Side-chain replacements in a minibinder against ABR034Wp

The target was ABR034Wp from Eremothecium gossypii.

Target sequence: MSLTNGEENEEVLFCEKAKLLIFDSDTKGYTSRGVGELKLLRKKDDKGKVRVLMRSEGMGHVLLNTSVVKSFKYQPIDADNENLIKWPIITDGKLETFIIKVKQKADGRRLVGAVADAQQAMEGHHHHHH

Starting binder sequence: PSPSERIKMIKFELEMIEEQMENVEKEIKETKDDEERKELKRILKMFEEAYEHLEKELEEEEAKEEQ

Folding the sequences together gives this model.
């Protein structure tokens, strides 16, 4: 039996190459943290456990491994740039704000839809407005 | 980045944080679980502190631009 990284117990809701940008509070601008494969993963036996995992190209370093928070909004930066997705993260009580950049607007819409659907499934009956 | 670009980025960050705060405030009012409400209030406070910090940074950047 091979030991696993936990992904075999997760279903892949989204998988695309992406670039990760982080807001640098010192420069007041976004800088690249890396490029690699981004996956949106949900535990097969617990729809309340959804995470985003991103590994760098080449070396495979973890660029991002954080839970999707039901109370957060994951939205494109605006209607003209649907391939740029705002991604707030709290780590140890500290806010970090990322932008996930995918190549095509359709991929961005698919990511936003996948995370919204996953968040709705955490509630069990959400639809809506908002 | 130029001063005008920094101002735009700070305003962008403030808007994103405000959207998050509005959503968390709604969830605080709607939740029925006292422990969940406490956690949401901690999250809200963190967003509020980040908002206040960036608001000061924006004021400083705008003051430089207006000279």
């Amino acid at each position: 039996m091979s030991l696993t990284n936990g992904e075999e117990n997760e279903e892949v809701l989204f998988c695309e190459k992406a670039k990760l940008l982080i807001f640098d509070s010192d420069t007041k601008g976004y800088t690249s943290r890396g490029v690699g494969e981004l996956k949106l993963l949900r535990k097969k036996d617990d729809k309340g456990k959804v995470r985003v995992l991103m590994r760098s190209e080449g070396m495979g370093h973890v660029l991002l491994n954080t839970s999707v928070v039901k109370s957060f909004k994951y939205q494109p930066i605006d209607a003209d740039n649907e391939n740029l997705i705002k991604w707030p993260i709290i780590t140890d009580g500290k806010l970090e704000t990322f932008i996930i950049k995918v190549k095509q607007k359709a991929d961005g819409r698919r990511l936003v839809g996948a995370v919204a659907d996953a968040q709705q499934a955490m509630e069990g009956h959400h639809h809506h407005h908002h | 980045p130029s001063p005008s670009e920094r101002i735009k980025m700070i305003k962008f960050e403030l808007e994103m944080i405000e959207e998050q705060m509005e959503n968390v405030e709604k969830e605080i009012k709607e939740t029925k679980d006292d422990e969940e409400r406490k956690e949401l209030k901690r999250i809200l406070k963190m967003f509020e502190e980040a908002y206040e910090h960036l608001e000061k940074e924006l004021e400083e950047e705008e003051a430089k631009e207006e000279q």

All structures and outcomes were computed rather than measured, each effect being derived from a comparison of predicted interfaces.

1. Phe47Ile was predicted to reduce affinity relative to the template, meaning the best design so far, here the starting sequence. Phe47, on the binder's second helix, had rested against target Phe72 and Leu95, whereas the isoleucine variant could not be placed on the target with confidence. A smaller, branched side chain probably covered this hydrophobic patch less well than the ring. Phe47 was retained.

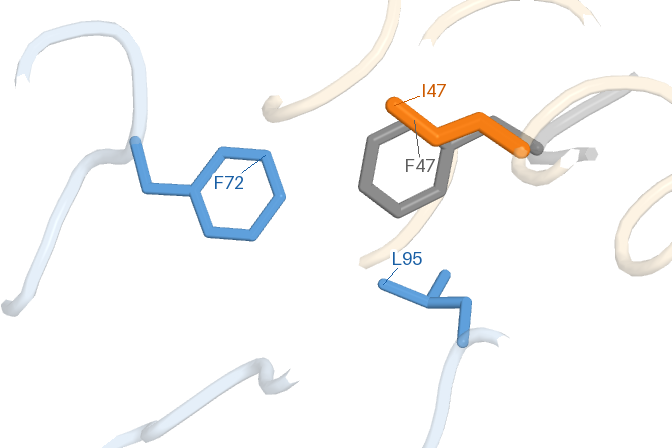
Phe47Ile is shown with the old side chain in gray, the new one in orange, and target Phe72 and Leu95 in blue. Dashes in these pictures mark polar contacts in a single prediction; a bond that most other predictions lack is treated as absent in the text.

2. For Glu27Leu, the prediction was that binding went down. Glu27, on the binder's first helix, had lain against target Ser71, and with leucine no reliable binding geometry emerged. Simply exchanging the charge for a hydrophobic group was apparently unhelpful, although the contacts did not reveal why. The template was unchanged.

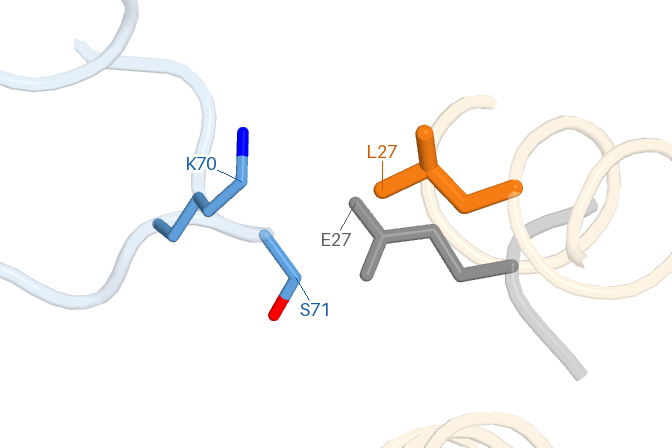
Glu27Leu is shown with target Lys70 and Ser71.

3. The computed consequence of Glu27Phe was strengthened binding. The phenylalanine kept the contact with target Ser71 and also reached target Lys70, while binder Ile43 gained a contact with target Phe72. The ring may have offered the lysine's aliphatic stem a surface that leucine could not, or the benefit may have come from the new packing at Ile43. This variant became the template.

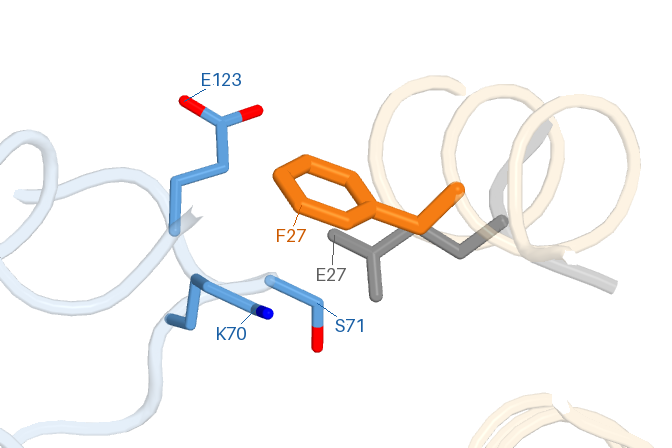
Glu27Phe is shown with target Lys70, Ser71 and Glu123.

4. In the model, Phe12Ile appeared to leave the binder no better or worse at binding the target. Phe12, on the first helix, had touched target Tyr30, Ile77, Lys86 and Ile99, whereas isoleucine made no persistent contact. The ring therefore seemed to contribute less than its extensive packing suggested. The replacement was not adopted.

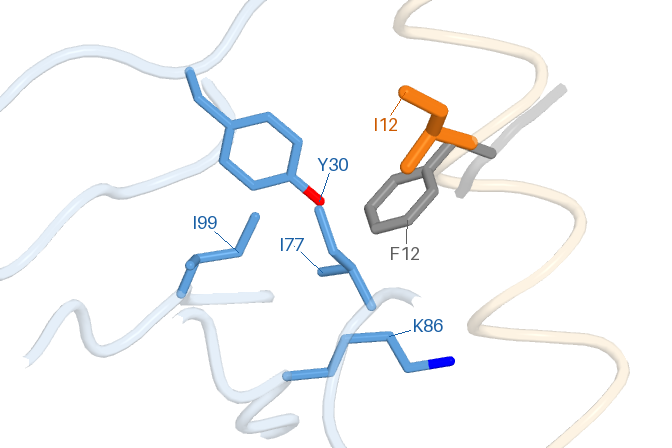
Phe12Ile is shown with target Tyr30, Ile77, Lys86 and Ile99.

5. According to the model, Met9Arg likely diminished binding by a large margin. Met9, on the first helix, had leaned on target Lys28, and the arginine variant had no well-defined position on the target. Loss of the methionine's nonpolar packing, compounded by a positive charge beside the lysine, was a plausible cause. Met9 was kept.

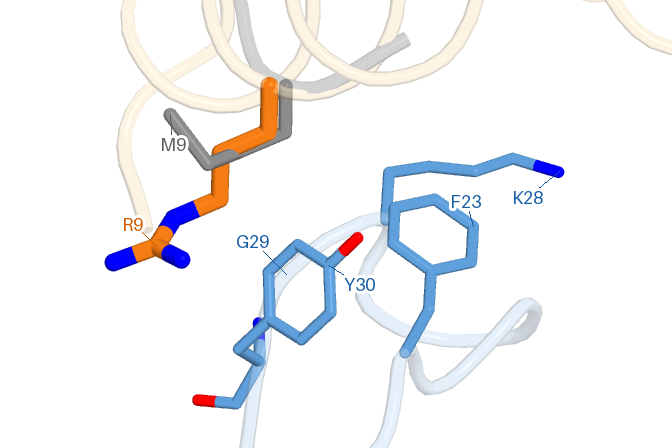
Met9Arg is shown with target Phe23, Lys28, Gly29 and Tyr30.

6. Against the target, the Met46Ala form was predicted to perform far better than the template. Alanine at this second-helix position touched target Ile90 and Gly93, just as methionine had. Elsewhere, binder Phe47 gained a contact with target Pro88, while packing was lost between binder Phe12 and target Ile99 and between binder Glu13 and target Thr97. The shorter side chain may have let the helix settle more comfortably against the target's strands, seating the neighbouring Phe47 more fully. The replacement was carried forward.

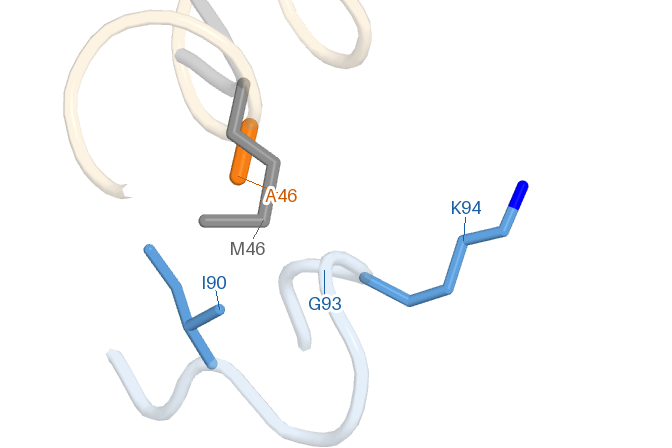
Met46Ala is shown with target Ile90, Gly93 and Lys94.

7. Glu13Asp+Glu19Trp+Leu40Val+Phe47Tyr was predicted to reduce affinity sharply compared with the template, and gave no dependable model of the complex. On the template's first helix, Glu13 had hydrogen-bonded to target Tyr30 and Thr97, and Glu19 had formed a salt bridge with target Lys86. On the second, Leu40 had only grazed target Ser71, while Phe47 sat among target Phe72, Pro88, Ile90 and Leu95. Shortening a hydrogen-bonding side chain, removing a charge pair or adding a hydroxyl to a nonpolar site could each have been costly, but their effects could not be separated. None was kept.

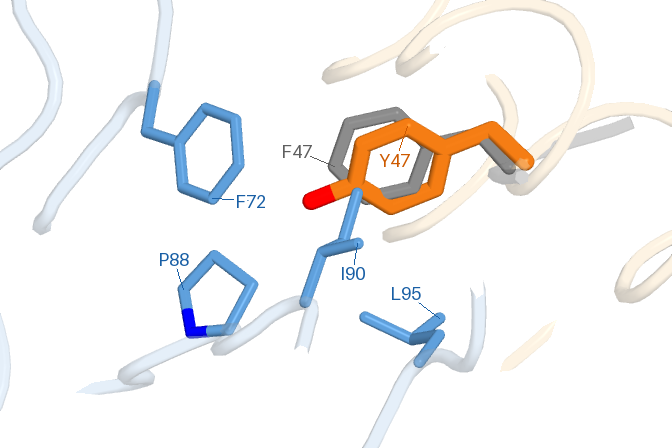
Phe47Tyr is shown with target Phe72, Pro88, Ile90 and Leu95, with the variant superimposed on the earlier design's pose.

8. For Phe47Leu, computed binding fell steeply. Of the target patch formed by Phe72, Pro88, Ile90 and Leu95, the leucine reached only Leu95, and a new contact between binder Val24 and target Phe72 did not compensate. Together with the isoleucine result, this suggested that hydrophobicity alone was insufficient and that the site called for the breadth of a phenyl ring. The template stood.

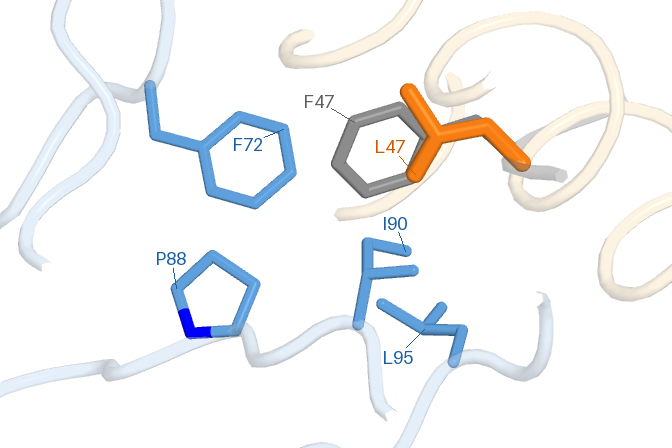
Phe47Leu is shown with target Phe72, Pro88, Ile90 and Leu95.

9. The predicted consequence of Gln20Ala was greatly weakened binding. Gln20, on the first helix, had hydrogen-bonded to the backbone of target Lys73 and lain against that residue and target Pro88. Alanine held no lasting contact, and the binder shifted on the target. Binder Asn23 lost its hydrogen bond to the target Ser71 backbone and its contact with target Lys73, and binder Glu13 no longer packed against target Tyr30. The amide at position 20 thus appeared to help hold the helix in register. Alanine was rejected.

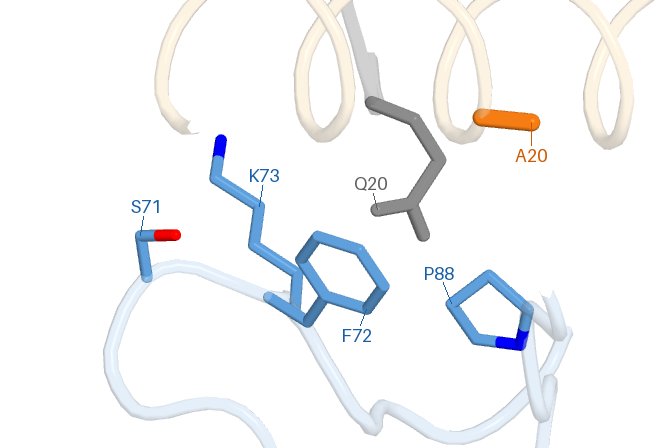
Gln20Ala is shown with target Ser71, Phe72, Lys73 and Pro88.

10. In the model, Pro1Arg+Arg6Gln+Glu13Asp+Phe27Tyr appeared to leave the binder much worse at binding the target. In the template, Pro1 in the N-terminal loop had brushed target Thr27. Along the first helix, Arg6 had met target Lys28, Glu13 had engaged target Phe23, Tyr30 and Thr97, and Phe27 had covered target Lys70 and Ser71. The variant's placement was too uncertain for new contacts to be assigned. It shared Glu13Asp with variant 7, which cast suspicion on that replacement without isolating it. The template was retained.

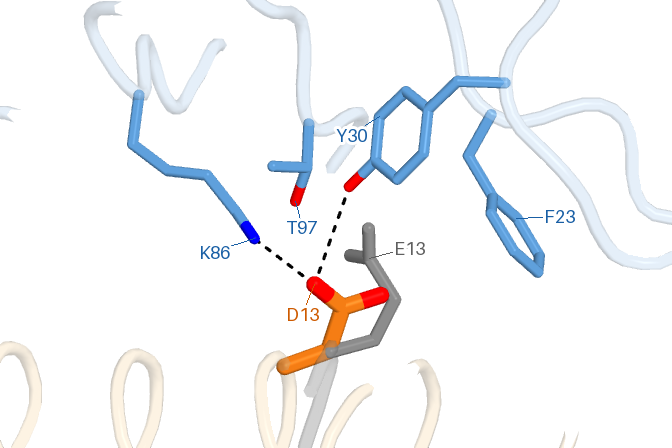
Glu13Asp is shown with target Phe23, Tyr30, Lys86 and Thr97.

11. Judging from the model, Met9Ser likely diminished binding. In this template, binder Met9 lay against target Tyr30. Serine instead formed a hydrogen bond to the backbone of target Lys28, and binder Glu13 regained its packing against target Thr97. These gains apparently did not repay the loss of the methionine's nonpolar surface, a reading consistent with the arginine result. Met9 again stayed.

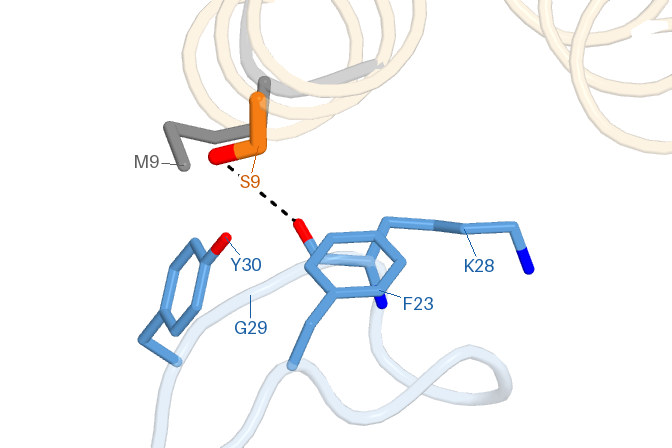
Met9Ser is shown with target Phe23, Lys28, Gly29 and Tyr30.

12. The Arg6Lys+Phe12Ile+Glu13Ser+Gln20Asn form was predicted to perform better against the target than the template. All four replacements lay on the first helix. Lys6 kept the contact with target Lys28, and Ile12 touched target Tyr30 but no longer Ile77 or Lys86. Ser13 preserved the hydrogen bonds to target Tyr30 and Thr97, while its packing moved from target Phe23 and Tyr30 to Thr97. Asn20 kept the hydrogen bond to the target Lys73 backbone but gave up target Pro88. Binder Met9, Ile10 and Met16 gained contacts with target Gly29, Phe23 and Trp87, respectively, whereas binder Ala46 lost touch with target Gly93 and binder Glu57 lost its salt bridge to target Lys28. Smaller side chains making the same hydrogen bonds may have allowed a closer fit, although no single replacement could be credited. All four entered the template.

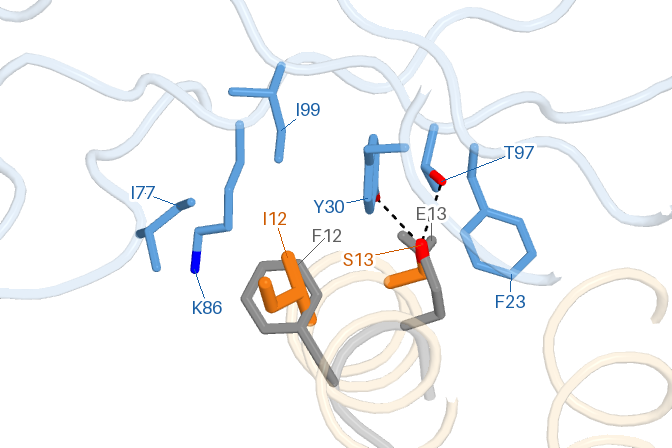
Glu13Ser and Phe12Ile are shown with target Phe23, Tyr30, Ile77, Lys86, Thr97 and Ile99.

13. Asn23Ala, compared with the new template, was predicted to preserve affinity. This first-helix position lost its hydrogen bond to the backbone of target Ser71 but still touched target Lys73, and binder Val24 gained a contact with target Phe72. The hydrogen bond was presumably either of little value or offset by the new packing. Asn23 was left in place.

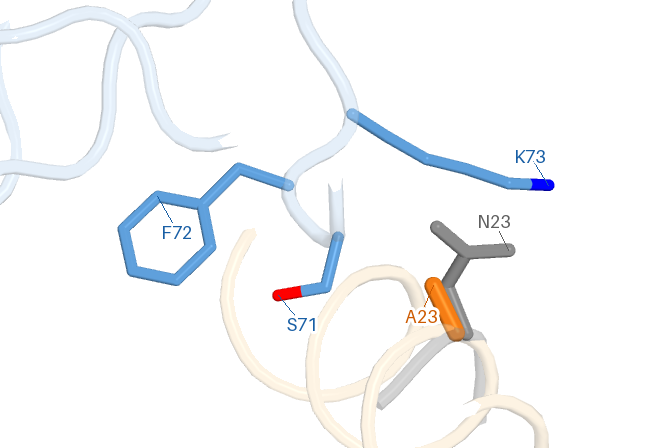
Asn23Ala is shown with target Ser71, Phe72 and Lys73.

14. For Phe47Trp, modelled binding went down. Tryptophan reached the same target residues as phenylalanine, namely Phe72, Pro88, Ile90 and Leu95, and binder Ala46 regained target Gly93. However, binder Met16, Ile17 and Ile43 lost their respective contacts with target Trp87, Thr97 and Ile90. The larger ring seemed to occupy the site at the expense of packing by both helices. Phe47 was retained.

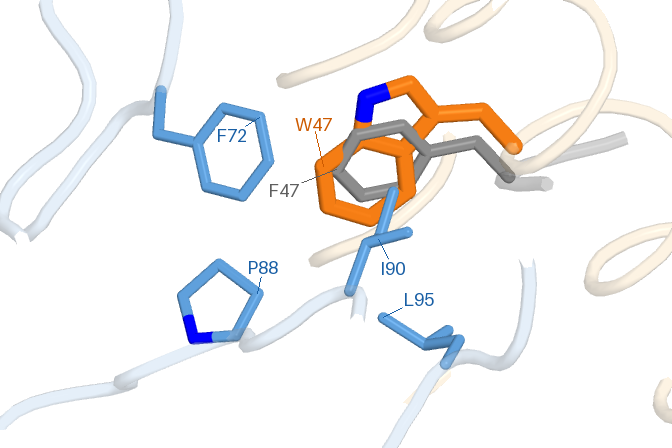
Phe47Trp is shown with target Phe72, Pro88, Ile90 and Leu95.

15. The computed consequence of Asn23Glu was preserved binding. Like alanine, glutamate kept the contact with target Lys73 and lost the hydrogen bond to the target Ser71 backbone. No salt bridge to the lysine appeared despite the opposite charges. Binder position 23 thus seemed tolerant of quite different side chains, and the template was unchanged.

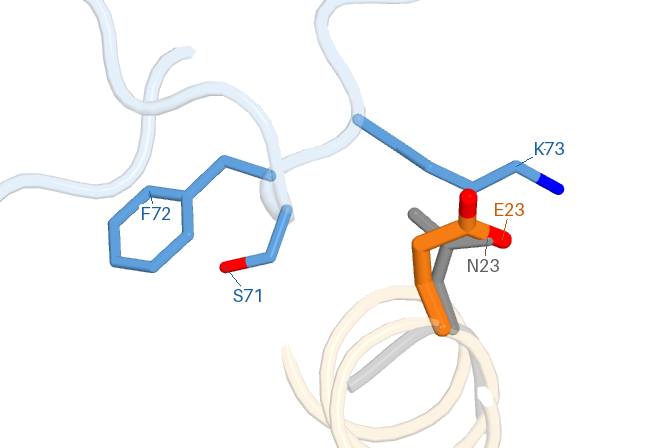
Asn23Glu is shown with target Ser71, Phe72 and Lys73.

16. Against the target, the Phe27Asp form was predicted to perform on a par with the template. The ring's packing against target Lys70 and Ser71 gave way to a hydrogen bond with Ser71, and binder Asn20 lost its packing against target Lys73. A polar interaction with this target loop could apparently stand in for an aromatic one, so the earlier gain from phenylalanine did not imply a need for hydrophobicity. The replacement was not adopted.

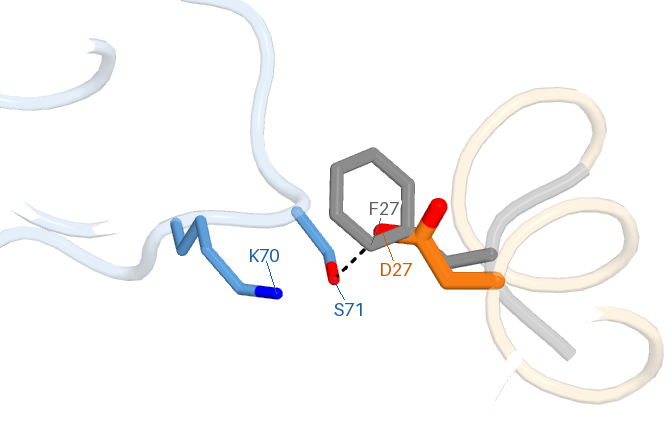
Phe27Asp is shown with target Lys70 and Ser71.

The best design overall was variant 12, which carried Arg6Lys+Phe12Ile+Glu13Ser+Gln20Asn+Glu27Phe+Met46Ala. It was predicted to bind far better than the starting design, and its interface was modelled with confidence.

Final binder sequence: PSPSEKIKMIKISLEMIEENMENVEKFIKETKDDEERKELKRILKAFEEAYEHLEKELEEEEAKEEQ

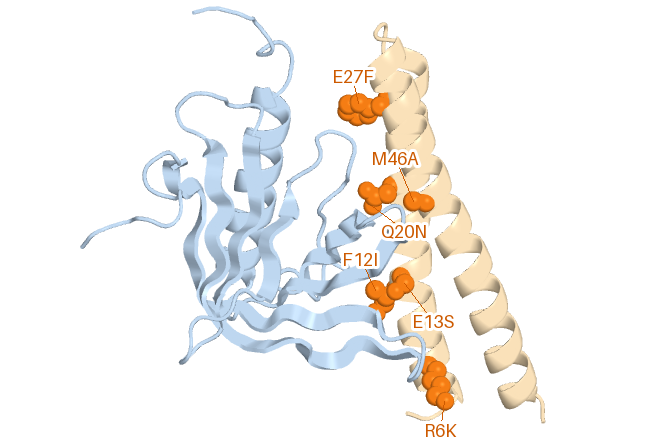
The final complex is shown with the target in pale blue, the binder in pale orange, and the side chains that differ from the start as orange spheres.

On the binder's second helix, the predictions favored phenylalanine at position 47, set against target Phe72, Pro88, Ile90 and Leu95, with a small alanine beside it at position 46. On the first helix, they favored methionine at position 9, against target Gly29 and Tyr30, and an amide at position 20 able to hydrogen-bond to the target Lys73 backbone. The best design also hydrogen-bonded to target Tyr30 and Thr97 through Ser13, packed against the target's strands through Met16 and Ile17, and paired Glu19 with target Lys86, although none of these positions was tested alone. Binder position 27 accepted phenylalanine or aspartate, and positions 12 and 23 tolerated the replacements tried.

The predictions disfavored both branched aliphatic residues and the bulkier tryptophan at binder position 47, the long methionine at 46, arginine or serine at 9, alanine at 20 and leucine at 27. Overall, they favored side chains sized to fit the target's hydrophobic surface, with the backbone hydrogen bond from position 20 kept intact.